# Interface substitutions in a minibinder against FliL

The target is the flagellar protein FliL from Aeromonadales.

Target sequence: MFRLLAFCLLLAASGPLSAQEEAAEPAGPIYYTMTPDIITNYQHSGQNLGYVRVAVDLMLERPEQLPLVENNMPLLRDALNDLLAEKNRQEIRSLPARTALADEGRQRLNDLLLQEAGQTPIRRLLFTKFLYQ

Starting binder sequence: NSSSDEGETLEETLRHFEEMARRKHGYTDEAIAAAIAELKAQGLEDAPGDAIMQFLFDFLQENEERYPRAQ

Predicted structure:
Amino acid sequence: MFRLLAFCLLLAASGPLSAQEEAAEPAGPIYYTMTPDIITNYQHSGQNLGYVRVAVDLMLERPEQLPLVENNMPLLRDALNDLLAEKNRQEIRSLPARTALADEGRQRLNDLLLQEAGQTPIRRLLFTKFLYQ
Amino acid sequence: NSSSDEGETLEETLRHFEEMARRKHGYTDEAIAAAIAELKAQGLEDAPGDAIMQFLFDFLQENEERYPRAQ
């Protein structure tokens, strides 16, 4: 009767249909993780209450600005230590407060990099870990 | 946030979050999905990208016992 065959291998599909999404380089900003975590003391009423541990990620406007950040890392970390020491009691109670602290950090780091190299490369600063211990 | 008109879309922000959380910080897909679900439950999808990112990482940190990093 007939039914002859029908199993055409429909596999000619080794076609080049899946190579389309890798042609673009990341055109957008990049993220940089400050390592190691920033650890600094905090005090209340003249007593050492413990440490704050902060992980910081920076979003840089352009990938080519990465060396500027890396070359100035000690300066940037010192600035964040100073910022954290100023605000150790009020900064983590709400999302708006943590966001405001992060934006202040971004502004301070950009101010320093503007003085050092005439650029403000940091679009976003994130606290990816924020612990009082 | 120096330029509000240069804002990422929500989809771009979430994509960056997922990559950072998974690749840079070792969080599981379960933890990431939970953080995004909480963002939506809190009605924060229209917030600025900076606030969204900070919220998502705050969630991961606050829930590390329930959603520990992959190991």

All structures and changes in binding described here are predictions, not measurements.

## The surface around target R124

The first variant combines S4P and E6S in the binder's N-terminal loop with D50L in helix 3. Neither loop residue has a lasting target contact, while D50 forms a salt bridge with target R124. The resulting complex is predicted to be tighter than the starting one, and this variant becomes the current lead. L50 lies against target T99, A102 and R124, and binder D5 gains a salt bridge to R124. Leucine plausibly adds nonpolar contact while the loop supplies the charge pairing, although no substitution is tested alone.

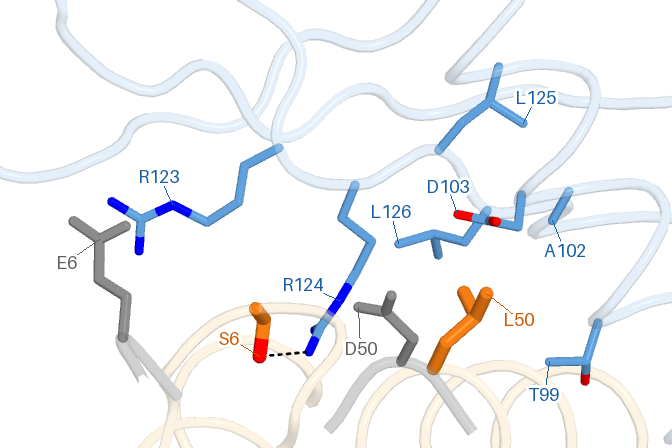
D50L and E6S are shown with target T99, A102 and R124, with old side chains gray, new ones orange and target residues blue. Here and below, any dashes link polar atoms that lie close in one sampled model; a bond that most other predictions lack is treated as absent in the text.

D5Q and E8W replace loop residues that pair with target R124, and T13S shortens a helix 1 residue that grazes it. Bearing these substitutions, the binder is expected to bind less strongly than the current lead. W8 rests on target M59 and R124, Q5 and S13 make no stable contact, and binder L50 loses target A102. An aromatic ring seems a poor exchange for acidic partners of the arginine.

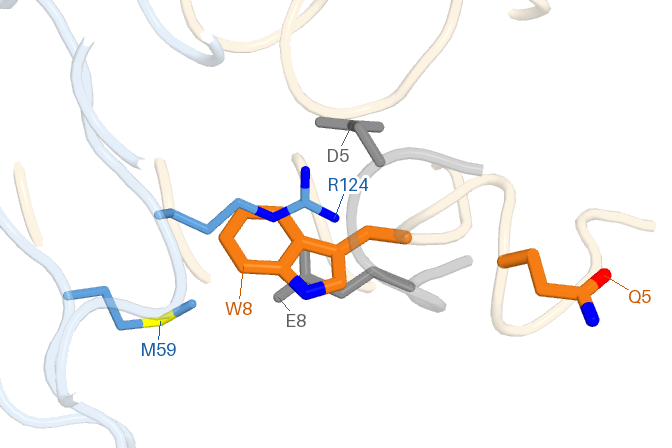
E8W and D5Q appear with target M59 and R124, the old binder overlaid on the new pose.

M53Q changes a helix 3 methionine that lies against target L126. Against the current lead, the variant loses on predicted affinity. Q53 keeps the L126 contact and hydrogen-bonds to target R124, but binder H16 loses a hydrogen bond to target Y31. The new bond may not repay that loss and the cost of partly burying an amide.

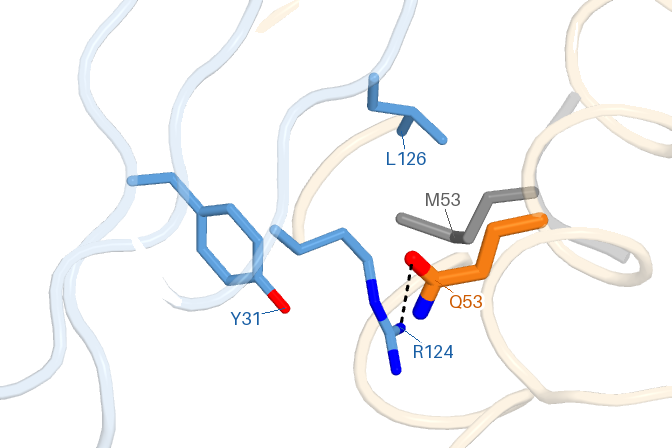
M53Q is shown with target Y31, R124 and L126.

M53Q next appears with Q42R in helix 2 and G49A in helix 3. Binder Q42 has no lasting target contact, G49 brushes target R124, and M53 meets target L126. Under this variant, interaction with the target is predicted to be favoured, and it becomes the current lead. Q53 now lies against R124 as well as hydrogen-bonding to it, while R42 and A49 gain no contacts. Because M53Q alone is unfavourable, one or both companions must matter. Alanine may steady the helix, but the contacts do not settle this.

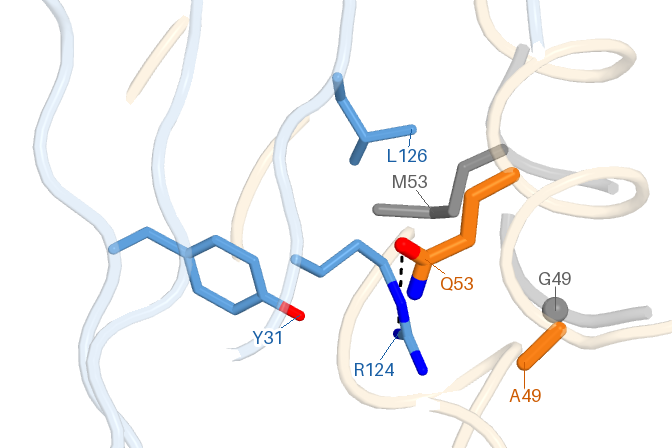
M53Q and G49A are shown with target Y31, R124 and L126.

D5E lengthens a loop aspartate that, in the current lead, only skims target R124. The variant's modelled hold on the target is neither firmer nor looser, and D5 is retained. E5 forms a salt bridge with R124, and binder P4 meets target R123. Such contacts may be worth little when made by an exposed, flexible loop.

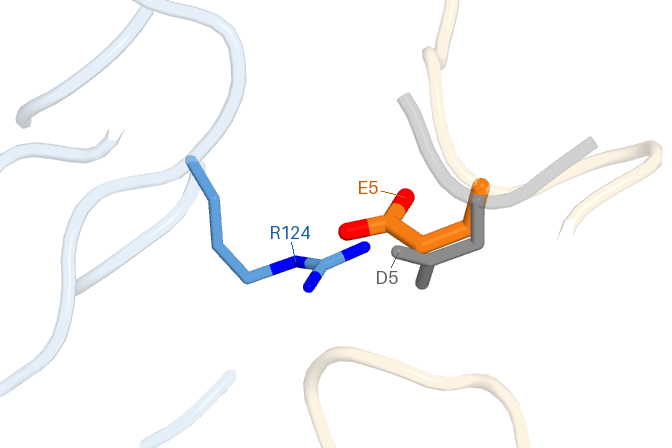
D5E is shown beside target R124.

## The nonpolar contacts of helix 3

F57W enlarges a helix 3 ring that rests on target T128. The complex is predicted to be much looser than with the current lead. W57 still meets T128, but binder L50 loses target A102 and binder Q53 loses its hydrogen bond to target R124. Binder Q61 regains contact with target F130. The bulkier indole probably shifts the seating of the helix.

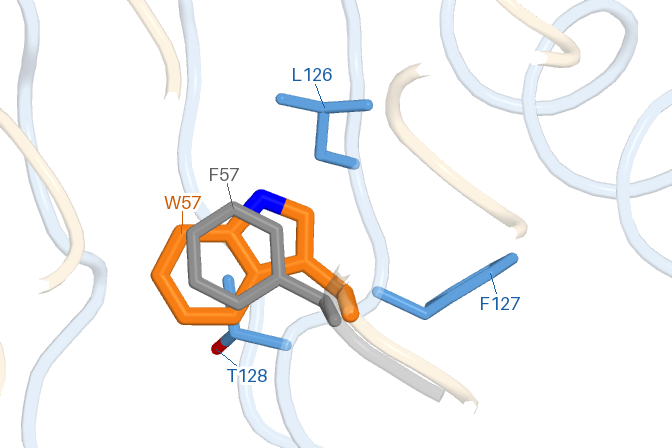
F57W is shown with target L126, F127 and T128.

L50F replaces the leucine nestled against target T99, A102, R124 and L126. Bearing this substitution, the binder is computed to bind far less strongly. F50 keeps only T99 and R124, suggesting that a rigid ring cannot settle where the smaller, branched leucine fits.

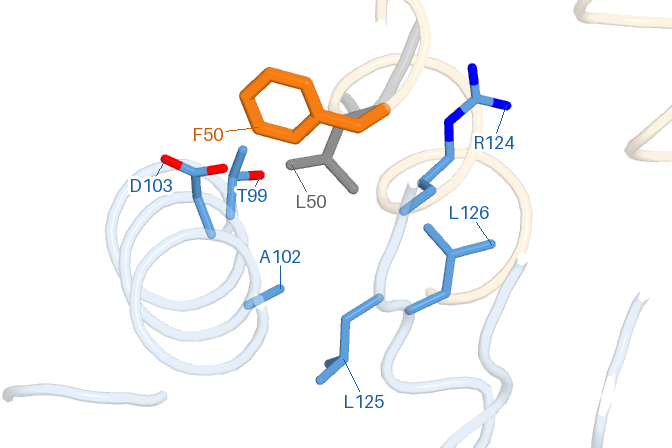
L50F is shown with target T99, A102, R124 and L126.

## Helix 1 and target Y31 and D57

H16N changes a helix 1 histidine that contacts target Y31 and M59. Against the current lead, the variant wins on predicted affinity and takes its place. N16 gives up M59 but stays against Y31 and hydrogen-bonds to it. The compact amide appears better placed than the imidazole to engage this tyrosine.

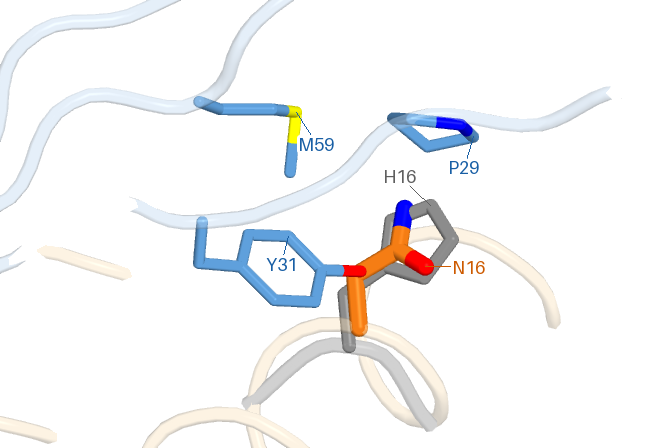
H16N is shown with target P29, Y31 and M59.

P4S, N16H and Q53M restore starting residues. In the current lead, P4 touches target R106, N16 bonds to target Y31, and Q53 bonds to target R124. Under this variant, interaction is expected to be disfavoured. H16 and M53 still touch the target but lack those hydrogen bonds, S4 only grazes target R123, and binder E8 loses its salt bridge to R123. The polar contacts probably matter collectively, though their shares cannot be separated.

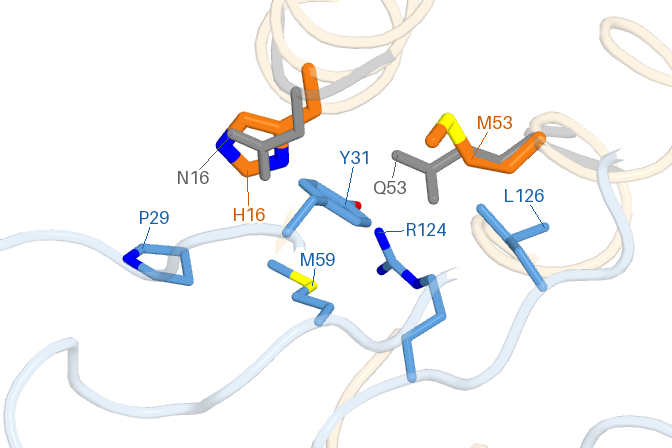
N16H and Q53M are shown with target Y31, M59, R124 and L126.

H25Y replaces a helix 1 histidine that hydrogen-bonds to target D57 and lies against both it and T128. Judged against the current lead, the variant's modelled hold is much looser. Y25 hydrogen-bonds to both residues, yet binder N16 loses its bond to target Y31. The longer side chain may displace helix 1, since the local contacts alone do not explain so large a loss.

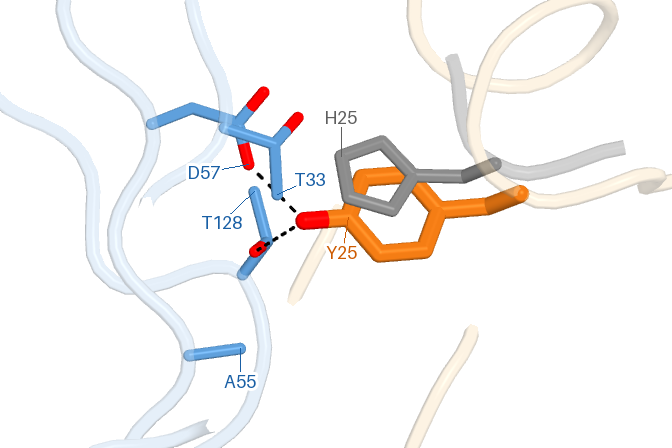
H25Y is shown with target T33, D57 and T128.

N16E and Q53M replace the amides bonded to target Y31 and R124, while T28S changes a loop residue with no stable target contact. The complex is predicted to be much looser than with the current lead. E16 leaves Y31 to touch target P29 and pair with R124, and M53 keeps only target L126. Binder E8 also loses target R123, and binder Q54 loses target T99. The added salt bridge apparently cannot make up for these losses.

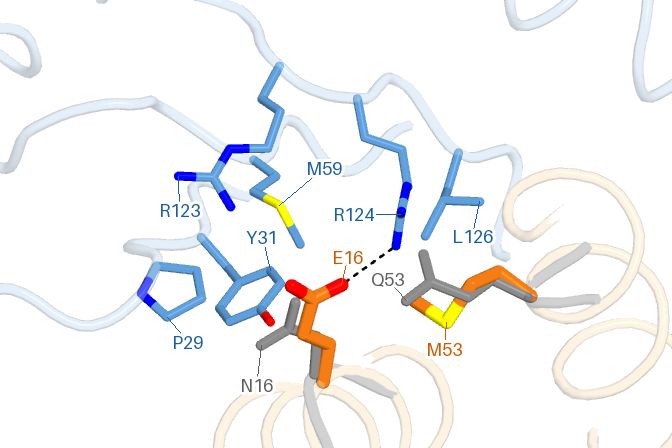
N16E and Q53M are shown with target P29, Y31, R124 and L126.

## Helix 3 between the target's helix and strand

P4L, Q54R and D58G come together. P4 touches target R106, and D58 pairs with target R98. Q54 sits against target L95, T99 and F127 and hydrogen-bonds to the F127 backbone. Bearing these substitutions, the binder is expected to bind far less strongly. No reliable bound arrangement emerges, so the new contacts are unknown. Removing an acid and adding a positive charge near R98 could be repulsive, and glycine may weaken the helix.

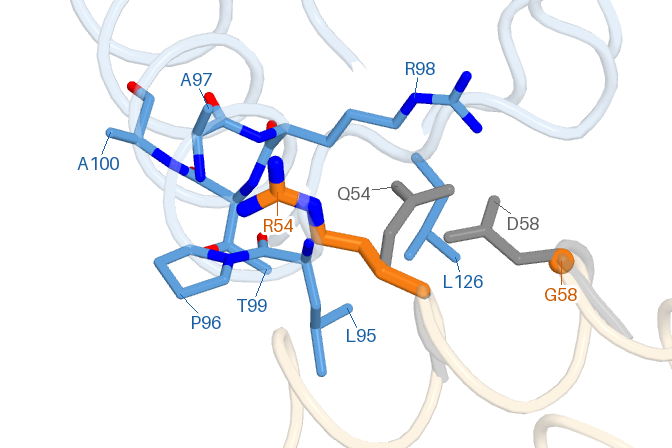
Q54R and D58G appear with target L95, R98 and T99, the variant overlaid on the earlier design's pose.

A51P, Q54E and D58S all fall in helix 3. A51 lightly touches target L95 and T99, Q54 bonds to the target F127 backbone, and D58 pairs with target R98. Against the current lead, the variant loses heavily on predicted affinity. Its position on the target is uncertain. Proline may distort the helix, and serine cannot preserve the salt bridge, but neither effect is isolated.

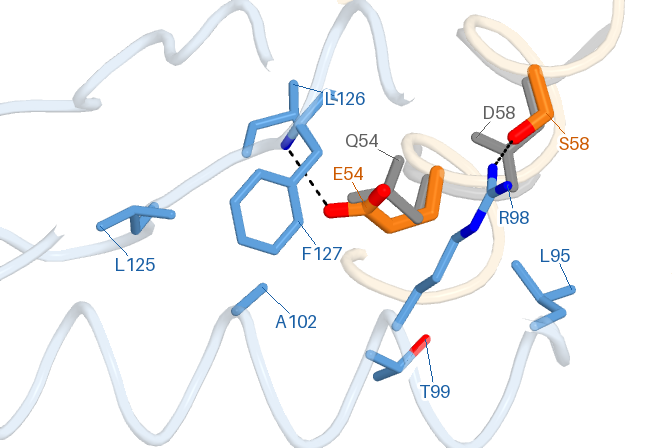
Q54E and D58S are shown with target L95, R98, T99 and F127.

L50S puts a small polar residue in place of the leucine contacting target T99, A102 and R124. Under this variant, interaction is computed to be disfavoured. S50 reaches only R124. Together with the aspartate and phenylalanine results, this suggests that the site suits a nonpolar side chain of intermediate size.

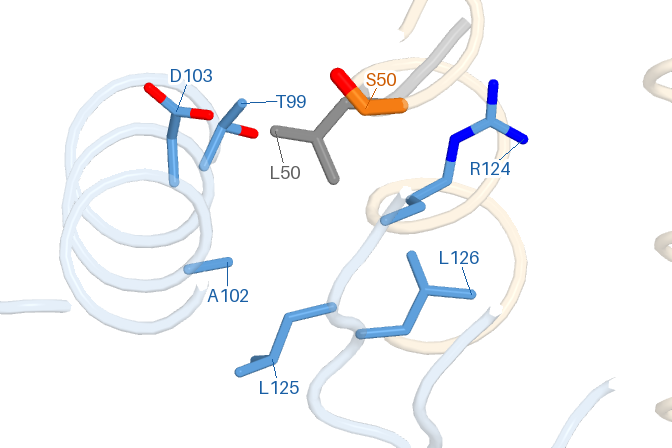
L50S is shown with target T99, A102 and R124.

E19A shortens a helix 1 residue resting on target Y31, L50Y enlarges the leucine beside target T99 and A102, and Q54D replaces the glutamine bonded to target F127. Judged against the current lead, the variant's predicted hold is far looser. The binder cannot be placed with confidence. Tyrosine may fit poorly, as phenylalanine seems to, and aspartate may be too short to reach the target backbone.

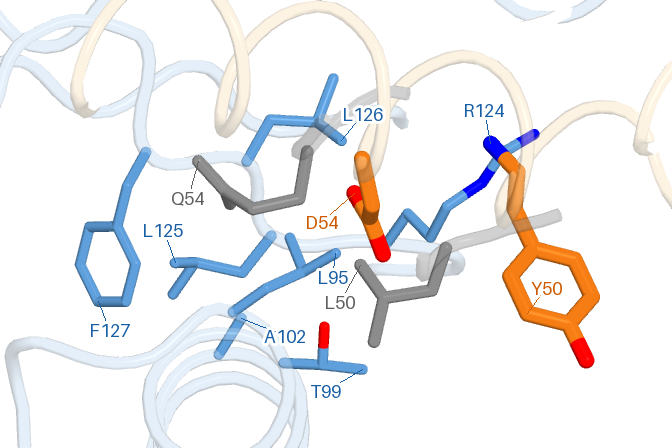
Q54D and L50Y are shown with target L95, T99, A102 and F127.

F57N exchanges the ring lying over target L126 and T128 for a small amide. The complex is expected to be much looser than with the current lead. No dependable binding geometry is found. With tryptophan also strongly unfavourable, this position seems to need both the nonpolar surface and the particular size of phenylalanine.

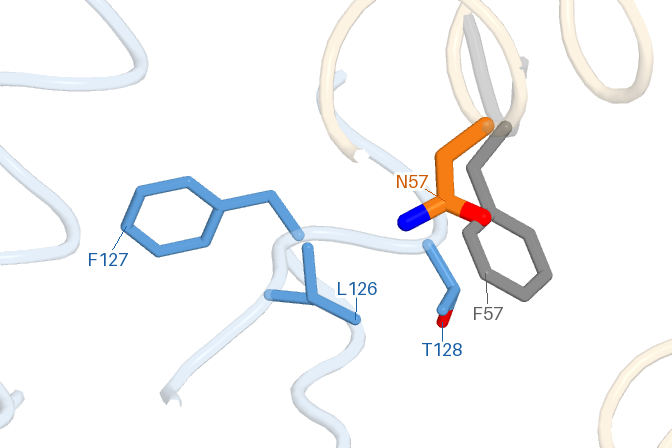
F57N appears with target L126, F127 and T128, the variant overlaid on the earlier design's pose.

## Contacts across the target's strands

D5G, M20L and H25L alter the N-terminal loop and helix 1. In the current lead, D5 pairs with target R124, M20 contacts target Y31 and L126, and H25 bonds to target D57. Bearing these substitutions, the binder is predicted to bind far less strongly. G5 makes no lasting contact, L20 meets Y31 and D57, and L25 keeps only target T128. Binder N16 trades its former Y31 contacts for a backbone hydrogen bond. Leaving D57 beside a leucine, without its histidine partner, plausibly contributes to the loss.

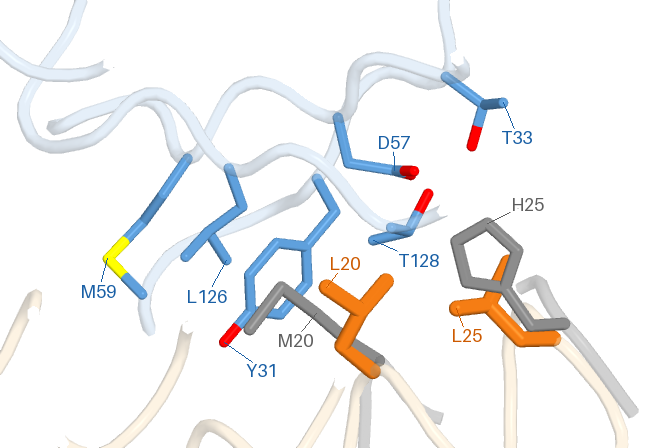
M20L and H25L are shown with target Y31, D57, L126 and T128.

D5E, N16E and Q54M change the residues that engage target R124, Y31 and the F127 backbone, respectively. Against the current lead, the variant loses by a wide margin on computed affinity. E5 has no stable contact, and E16 leaves Y31 for target M59 and R124. M54 lies against target R98, L126 and F127 but lacks the backbone hydrogen bond. Nonpolar contact and a relocated salt bridge apparently do not replace the directional bonds of the amides.

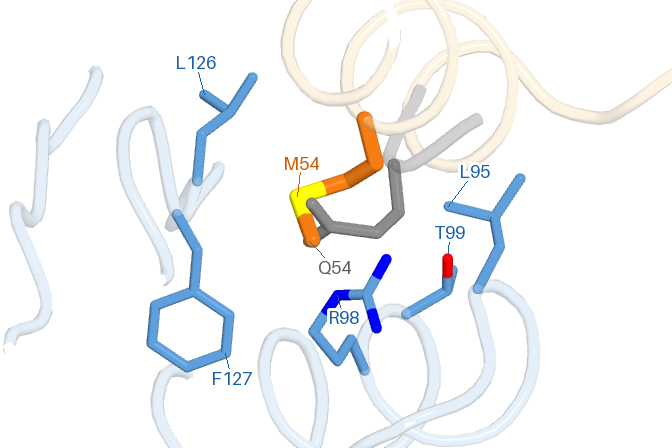
Q54M is shown with target L95, R98, T99, L126 and F127.

## The interface as a whole

The best design carries S4P, E6S, H16N, Q42R, G49A, D50L and M53Q, and is predicted to bind far more strongly than the starting binder.

Final binder sequence: NSSPDSGETLEETLRNFEEMARRKHGYTDEAIAAAIAELKARGLEDAPALAIQQFLFDFLQENEERYPRAQ

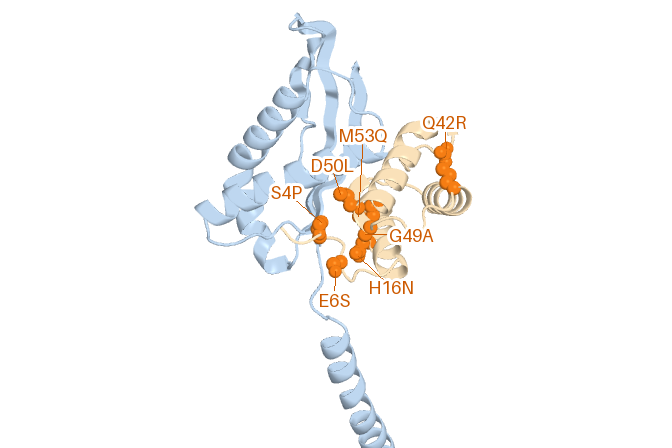
The final complex is shown with the target pale blue, the binder pale orange and side chains that differ from the start as orange spheres.

The predictions favour closely sized nonpolar residues on binder helix 3: leucine at position 50 against target T99, A102 and R124, and phenylalanine at 57 over target L126 and T128. Both larger aromatic and small polar replacements weaken predicted binding. On helix 1, they favour asparagine at 16 for target Y31 and histidine at 25 for target D57. Single substitutions support each of these preferences.

Evidence from combined substitutions is less direct, but favours keeping binder Q54 bonded to the target F127 backbone, binder D58 paired with target R98, and acidic loop residues near target R123 and R124. Glutamine at binder position 53 depends on context, being disfavoured alone and favoured as part of a set with R42 and A49.

Changes to avoid, on these predictions, include tyrosine at binder position 25 and, less certainly, leucine there, glutamate at 16, and new prolines or glycines in helix 3. An extra salt bridge or hydrogen bond does not reliably improve modelled binding, especially when it comes at the expense of the contacts with target Y31 or the F127 backbone.